A binder to this site on a class IV alcohol dehydrogenase from Eubacteriales faced a mixed chemical problem. It had to cover nonpolar side chains spread over several helices while accommodating the polar and charged groups among them, which are costly to remove from water without a partner.

Target sequence: MTEKNRMQIAAYYGGLAITASGTTAVHALSYPLGGKYHIAHGVSNAILLAPVMRFNEPACQERFAIAYDRCCHGEVKTCRTNAEKSAWIINRLEEIVKHLDIPTSLKEFGVPEEDLDGLVEAGMQVQRLLVNNPRQVTPEDARKLYLEIL

Starting minibinder, 74 residues: SRRRRRLREAMREVLEEAEDASDENLFDVIERTLKRAYREAASDDDDDSDDDAAAVVGELLFDLFQRFLNRRDR

The two are predicted to dock like this:
């Protein structure tokens, strides 16, 4: 029921409903990086994607498992549980980001670790996006997510 | 811009090619196609082309994954 409801919400909103597909926190936490450090949204979205997907994974396992079952042809499929399939998908996306030479951290952009509190404050102001995330994002959650990429 | 339009067209081709790839992992097709698009965008003789290409490829990867999360509804 819960996973089907999230899929229905995404379908109902079309392209904007992608915010209900488990990535709205990527958009929310990405905005301060563009404003303060001039990081292109495509870059900051790519950097945040795997960390946010890991954070959301417990609420989205069936959706990730569907993607695994549809997309992983021609390989020996060793993943059996939804959690294993979810981890595989998330790890593969992180690997693609690295293989495309997209930075995986904010250090290359001059974002100091000392600005962490500022980033958390600014990211948490984007509540219209954060409330649509499959998991509630607290300031402590946002802090941990930014720490992964600093 | 024309660069963004070309890269979005490449993404449409990725989706079509991936649906026809019976024996290949879709994520391998995505990576290969995005690497090609990135290299074509970076081959312009513009000093900022790598940063622009990374930004466009990052948006395409994000959009592509969003589409896969939503395809079950169609």
């Amino acid at each position: 029921m819960t996973e089907k409801n999230r899929m229905q919400i995404a379908a109902y909103y079309g392209g904007l409903a992608i915010t209900a597909s488990g990535t709205t926190a990527v958009h929310a936490l990405s905005y301060p990086l563009g404003g303060k450090y001039h990081i292109a949204h495509g870059v900051s979205n790519a950097i945040l994607l795997a960390p946010v997907m890991r954070f959301n994974e417990p609420a989205c396992q069936e959706r990730f498992a569907i993607a695994y079952d549809r997309c992983c042809h021609g390989e020996v499929k060793t993943c059996r549980t939804n959690a294993e399939k979810s981890a595989w998908i998330i790890n593969r996306l992180e690997e693609i980001v690295k293989h495309l030479d997209i930075p995986t951290s904010l250090k290359e952009f001059g974002v100091p670790e000392e600005d962490l509190d500022g980033l958390v404050e600014a990211g948490m102001q984007v509540q219209r996006l954060l409330v649509n995330n499959p998991r509630q994002v607290t300031p402590e959650d946002a802090r941990k997510l930014y720490l992964e990429i600093l | 811009s024309r660069r963004r339009r070309r890269l979005r067209e490449a993404m449409r081709e990725v989706l079509e090619e991936a649906e026809d790839a019976s024996d290949e992992n879709l994520f391998d097709v995505i990576e290969r196609t995005l690497k090609r698009a990135y290299r074509e965008a970076a081959s312009d003789d513009d000093d900022d082309s790598d940063d622009d290409a990374a930004a466009v490829v990052g948006e395409l990867l994000f959009d592509l994954f969003q589409r896969f999360l939503n395809r079950r509804d169609r």

The binder met the target mainly through its second and third helices. Every structure and binding outcome described here was computed, and none was measured. At each step a script applied several edits to the running best, and these were carried forward only if predicted binding improved.

## Step 1

Q66H, R72Y and D73V altered the binder's C-terminal region. Q66 had hydrogen-bonded to target T23, R72 had lain against target I66 near the like-charged R70, and D73 had no stable partner. Predicted affinity registered as essentially flat. H66 added a hydrogen bond to target S21, and both tail replacements found packing partners, but contacts lost by binder F62 and F65 may have offset these gains.

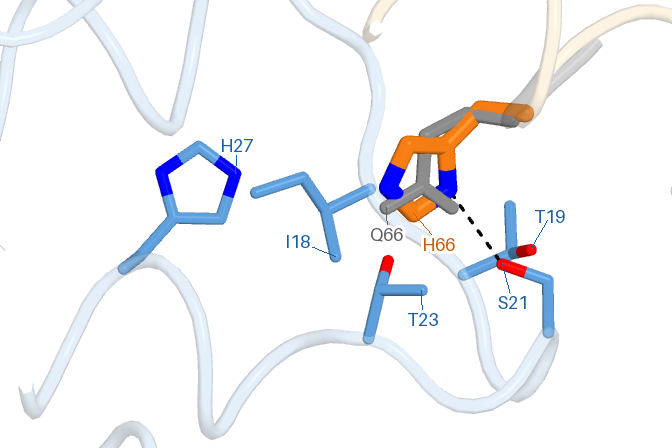
Q66H near target S21, T23 and H27, with the old side chain gray, the new one orange and target residues blue. Dashes in these pictures mark polar contacts in a single prediction; the text follows the consensus of the predictions, so the two can differ.

## Step 2

L26A, F27I and F62L shrank three nonpolar side chains. L26 had contacted target C71, F27 a patch including W88, I89 and L93, and F62 the surface around H27 and L49. The prediction for this set was weaker binding. No reliable pose emerged, so lost nonpolar packing remained only a conjecture.

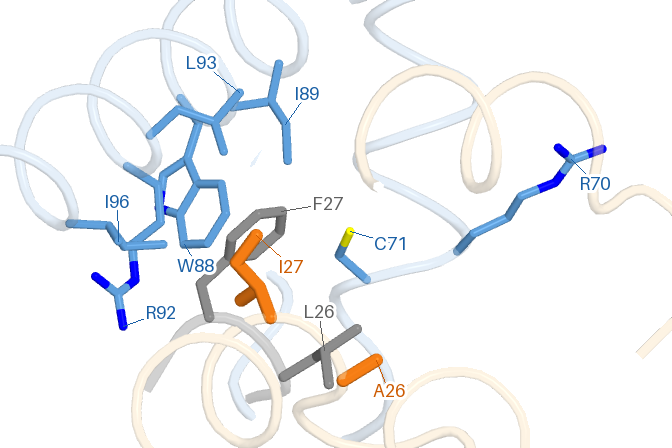
F27I and L26A with target C71, W88, I89 and L93.

## Step 3

A54K, E59Q and F62V fell in the third helix, where A54 had grazed target V43 and I102, E59 had touched G42, and F62 had covered several residues including N45. Introducing them increased predicted affinity, and all were kept. K54 hydrogen-bonded to the target's D101 backbone and Q59 to its N45, while V62 retained only the N45 contact. The new polar bonds plausibly outweighed the reduced packing.

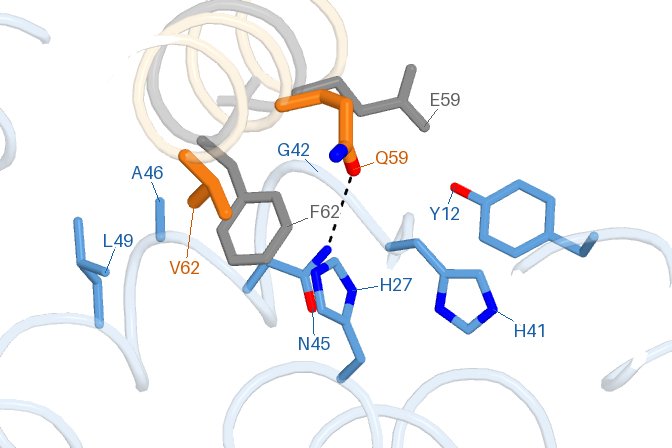
F62V and E59Q beside target H27, G42, N45 and L49.

## Step 4

K35L, A55V and R72E replaced a lysine resting on target H99, an alanine skimming A40, and an arginine near target R70. The variant's predicted affinity was lower than that of the running best. L35 packed against target L100 instead, V55 met A40, and E72 formed no salt bridge. Binder F27 and F65 also lost contact with target L93 and F64, respectively, a possible cost despite gains elsewhere.

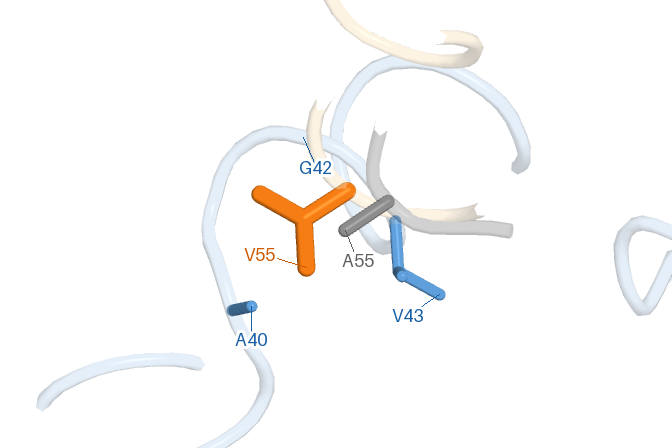
A55V beside target A40, G42 and V43.

## Step 5

F65A, L69N and R71E came next. F65 had nestled among target M53, F64, I89 and L93, L69 had touched R63 and F64, and R71 had adjoined target R70. What these edits did was reduce predicted binding. The pose shifted, A65 reached only target L49, and N69 made just a backbone hydrogen bond to R63. A salt bridge from E71 to target R70 apparently could not repay the lost hydrophobic burial.

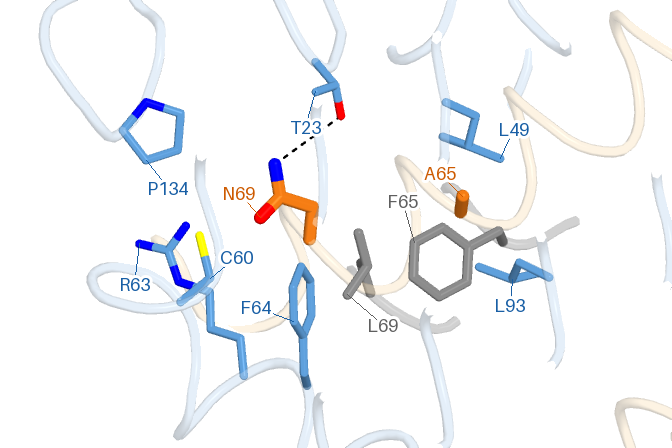
L69N and F65A with target L49, R63, F64 and L93.

## Step 6

E24T, A55S and L69M changed two residues at the margins of contact and the leucine lying on target R63 and F64. Predicted affinity registered a rise, and this variant became the running best. T24 stayed peripheral, S55 hydrogen-bonded to the target's G42 backbone, and M69 extended its packing to target S21. Either the added hydroxyl or methionine's longer reach could have been responsible.

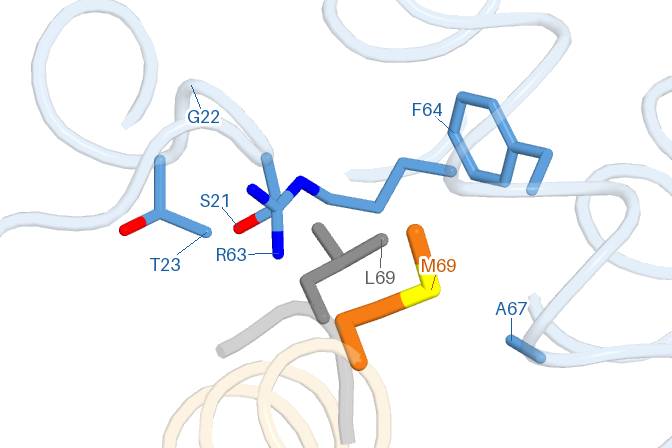
L69M among target S21, R63 and F64.

## Step 7

T24Q and D73Q, both peripheral, accompanied F27L and E31Y in the second helix. F27 had occupied the target's W88 patch, while E31 had paired with R92 and hydrogen-bonded to H99. The computed verdict was far weaker binding. L27 no longer reached target W88, I89 or L93, and Y31 kept neither polar bond, so both edits were plausible causes.

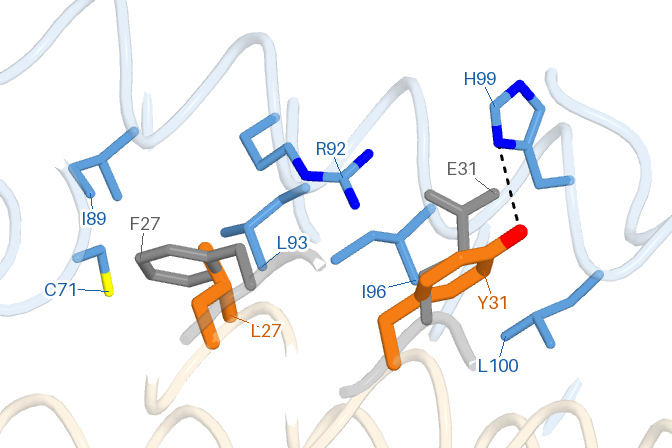
F27L and E31Y facing target C71, R92, I96 and H99.

## Step 8

N25Y, F27G and Q59N again replaced the ring in that patch, along with residues then only brushing target C72 and G42. Introducing them sharply decreased predicted affinity. Y25 touched target C71 and N59 hydrogen-bonded to N45, but G27 made almost no contact. Glycine probably left the patch uncovered and may also have destabilized the helix.

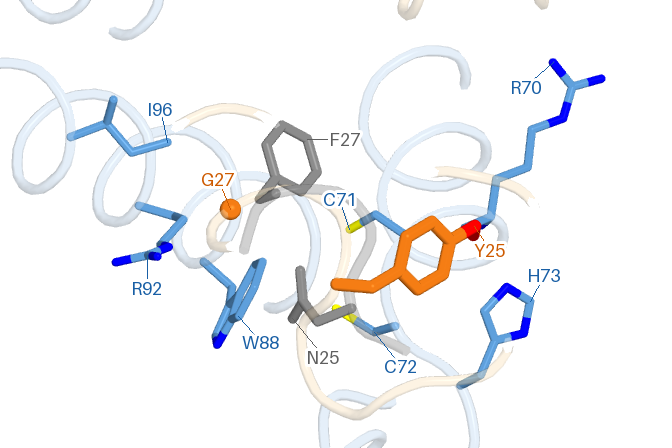
F27G and N25Y near target C71, W88, R92 and I96.

## Step 9

L34Q, V57F, F65Y and N70G altered two residues resting on target L100, the ring against M53 and F64, and an asparagine touching T19. Relative to the running best, predicted affinity was far lower. The complex could not be modelled with confidence, leaving no contacts to interpret. Buried polar groups and crowding were both possible explanations.

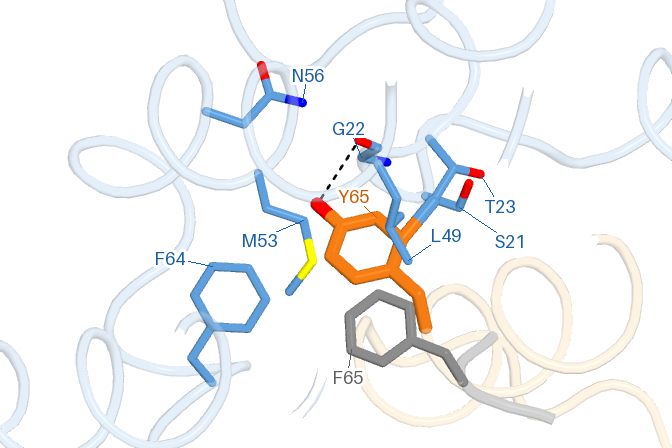
F65Y with target T23, L49, M53 and F64.

## Step 10

T24N, K35S, F65V and R71E changed two marginal loop residues, the lysine on target H99, and the ring spanning T23, M53, F64 and L93. Their effect was to reduce predicted binding. V65 reached only target L49 and L93, and S35 scarcely met H99. As with alanine, a smaller residue at binder position 65 seemed to leave nonpolar space unfilled.

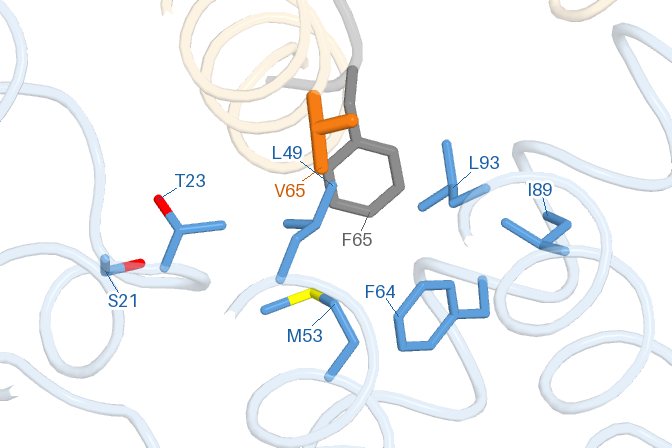
F65V among target L49, M53, F64 and L93.

## Step 11

N25E, L34V and K54E replaced a loosely engaged asparagine, a leucine on target L100, and the lysine bonded to the D101 backbone. Predicted affinity registered a steep fall. V34 kept its contact, but E25 had no stable partner, E54 lost the hydrogen bond, and binder L26 lost its backbone bond to target C71. Glutamate cannot donate as lysine does, and repulsion from target D101 may have added to the cost.

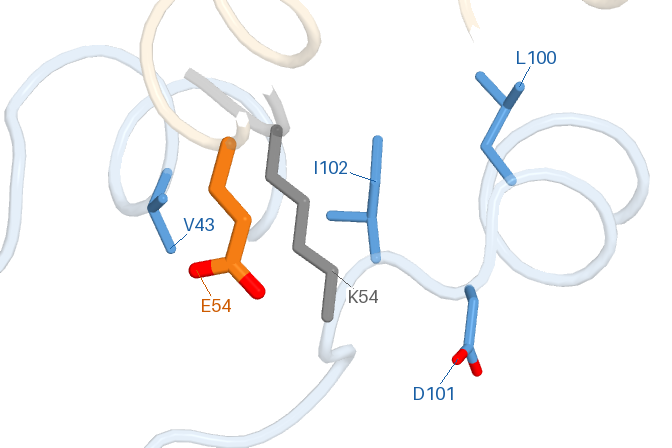
K54E near target V43, D101 and I102.

## Step 12

K54F, L61F and N70W placed aromatic rings along the third helix, where K54 had engaged target D101, L61 had touched L49 and I96, and N70 had met T19. The prediction was much weaker binding. All three rings found partners, including target P103, V97 and F64, respectively, but the hydrogen bonds from binder positions 54 and 55 disappeared. Extra packing apparently could not replace them.

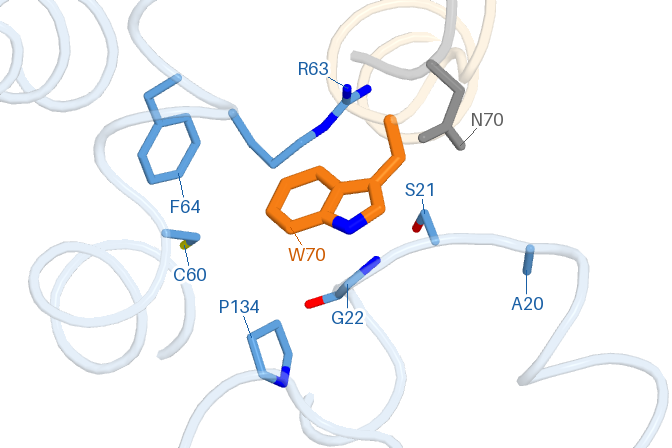
N70W beside target S21, G22, C60 and F64.

## Step 13

E31N, S55G, N70Y and R72W replaced the partners of target R92 and H99, of G42 and of T19, plus a loosely engaged tail arginine. Introducing them greatly decreased predicted affinity. Y70 packed against target A20 and W72 against A67, R70 and C71, but N31 touched only target I96 and G55 made no hydrogen bond. The missing polar interactions were the likeliest explanation.

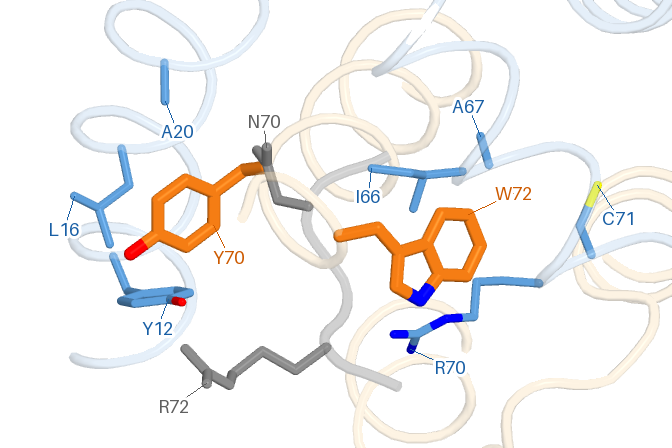
N70Y and R72W with target A20, A67, R70 and C71.

## Step 14

T24E, E31D, K35R and Q66E followed. T24 had been peripheral, E31 had engaged target R92 and H99, K35 had touched H99, and Q66 had hydrogen-bonded to T23 and the A17 backbone. Predicted affinity was similar to that of the running best, which stood. D31 and R35 preserved their predecessors' contacts, while E66 exchanged target A17 for H27, suggesting a roughly even trade.

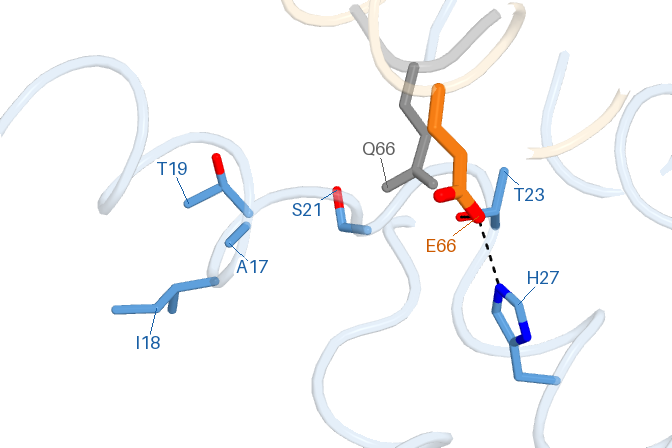
Q66E near target A17, T23 and H27.

## Step 15

E31D and Q66E, replacing the same partners of target R92 and T23, returned with R4E and N70R. R4 had no stable contact, and N70 had touched target T19. What this combination did was strengthen predicted binding, and it was kept. Binder R70 lay along target A17, A20 and S21, binder Y38 gained contact with L100 and D101, and E4 remained unengaged. Comparison with step 14 pointed toward the arginine's long chain, although no variant isolated it.

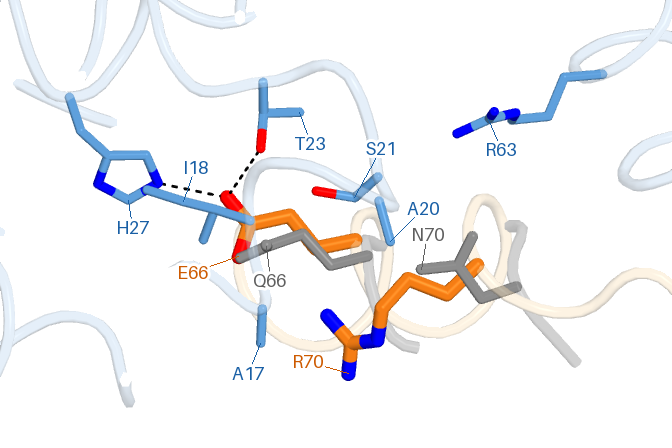
Q66E and N70R against target A17, A20, S21, T23 and H27.

## Step 16

N25R, D28Q and E66S replaced residues that had, respectively, touched target C72, formed a salt bridge with R92, and hydrogen-bonded to T23 and H27. Predicted affinity registered a large drop. Neither R25 nor Q28 held a stable contact, S66 kept only the bond to target T23, and binder L26 parted from target C71. Release of the start of the second helix probably contributed.

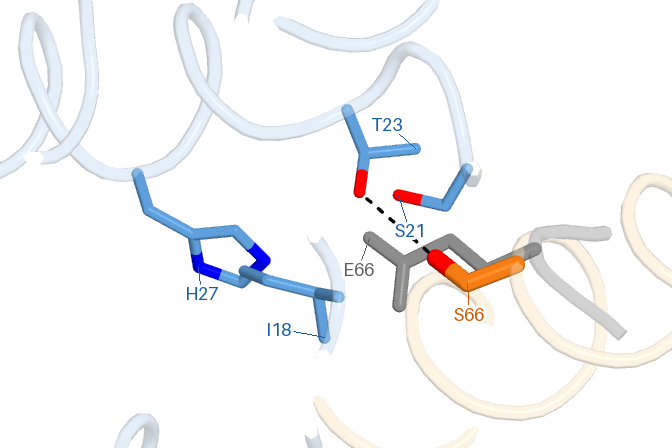
E66S near target S21, T23 and H27.

## The resulting interface

The best design was that of step 15, which carried R4E, E24T, E31D, A54K, A55S, E59Q, F62V, Q66E, L69M and N70R. Its interface was modelled with confidence, and its predicted binding was far better than that of the start.

Final sequence: SRRERRLREAMREVLEEAEDASDTNLFDVIDRTLKRAYREAASDDDDDSDDDAKSVVGQLLVDLFERFMRRRDR

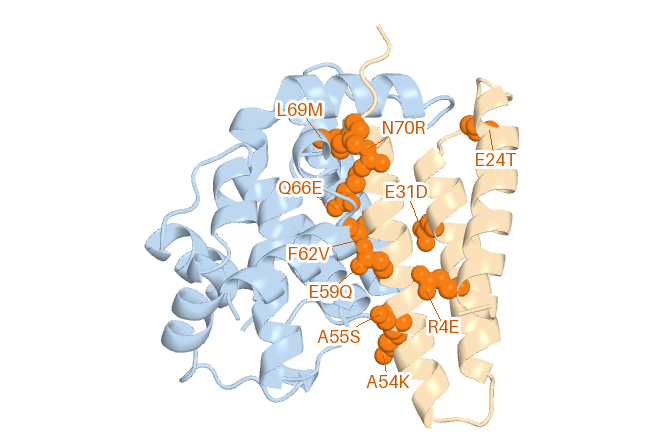
The final complex, with the target pale blue, the binder pale orange and side chains differing from the start as orange spheres.

Because edits always came in groups, preferences at single positions remained inferences. The predictions favored phenylalanine at binder positions 27 and 65, covering the target's nonpolar surface from W88 to M53 and F64, with aliphatic support at 34, 57, 61 and 69. Around this core they favored acidic residues at 28 and 31 facing target R92, and hydrogen-bond donors at 54, 55 and 59 for target D101, G42 and N45. They also favored a polar residue at 66 able to reach beyond target T23, and arginine at binder position 70. They disfavored variants that replaced either phenylalanine, removed the charges facing target R92, or traded hydrogen bonds for aromatic bulk at the rim.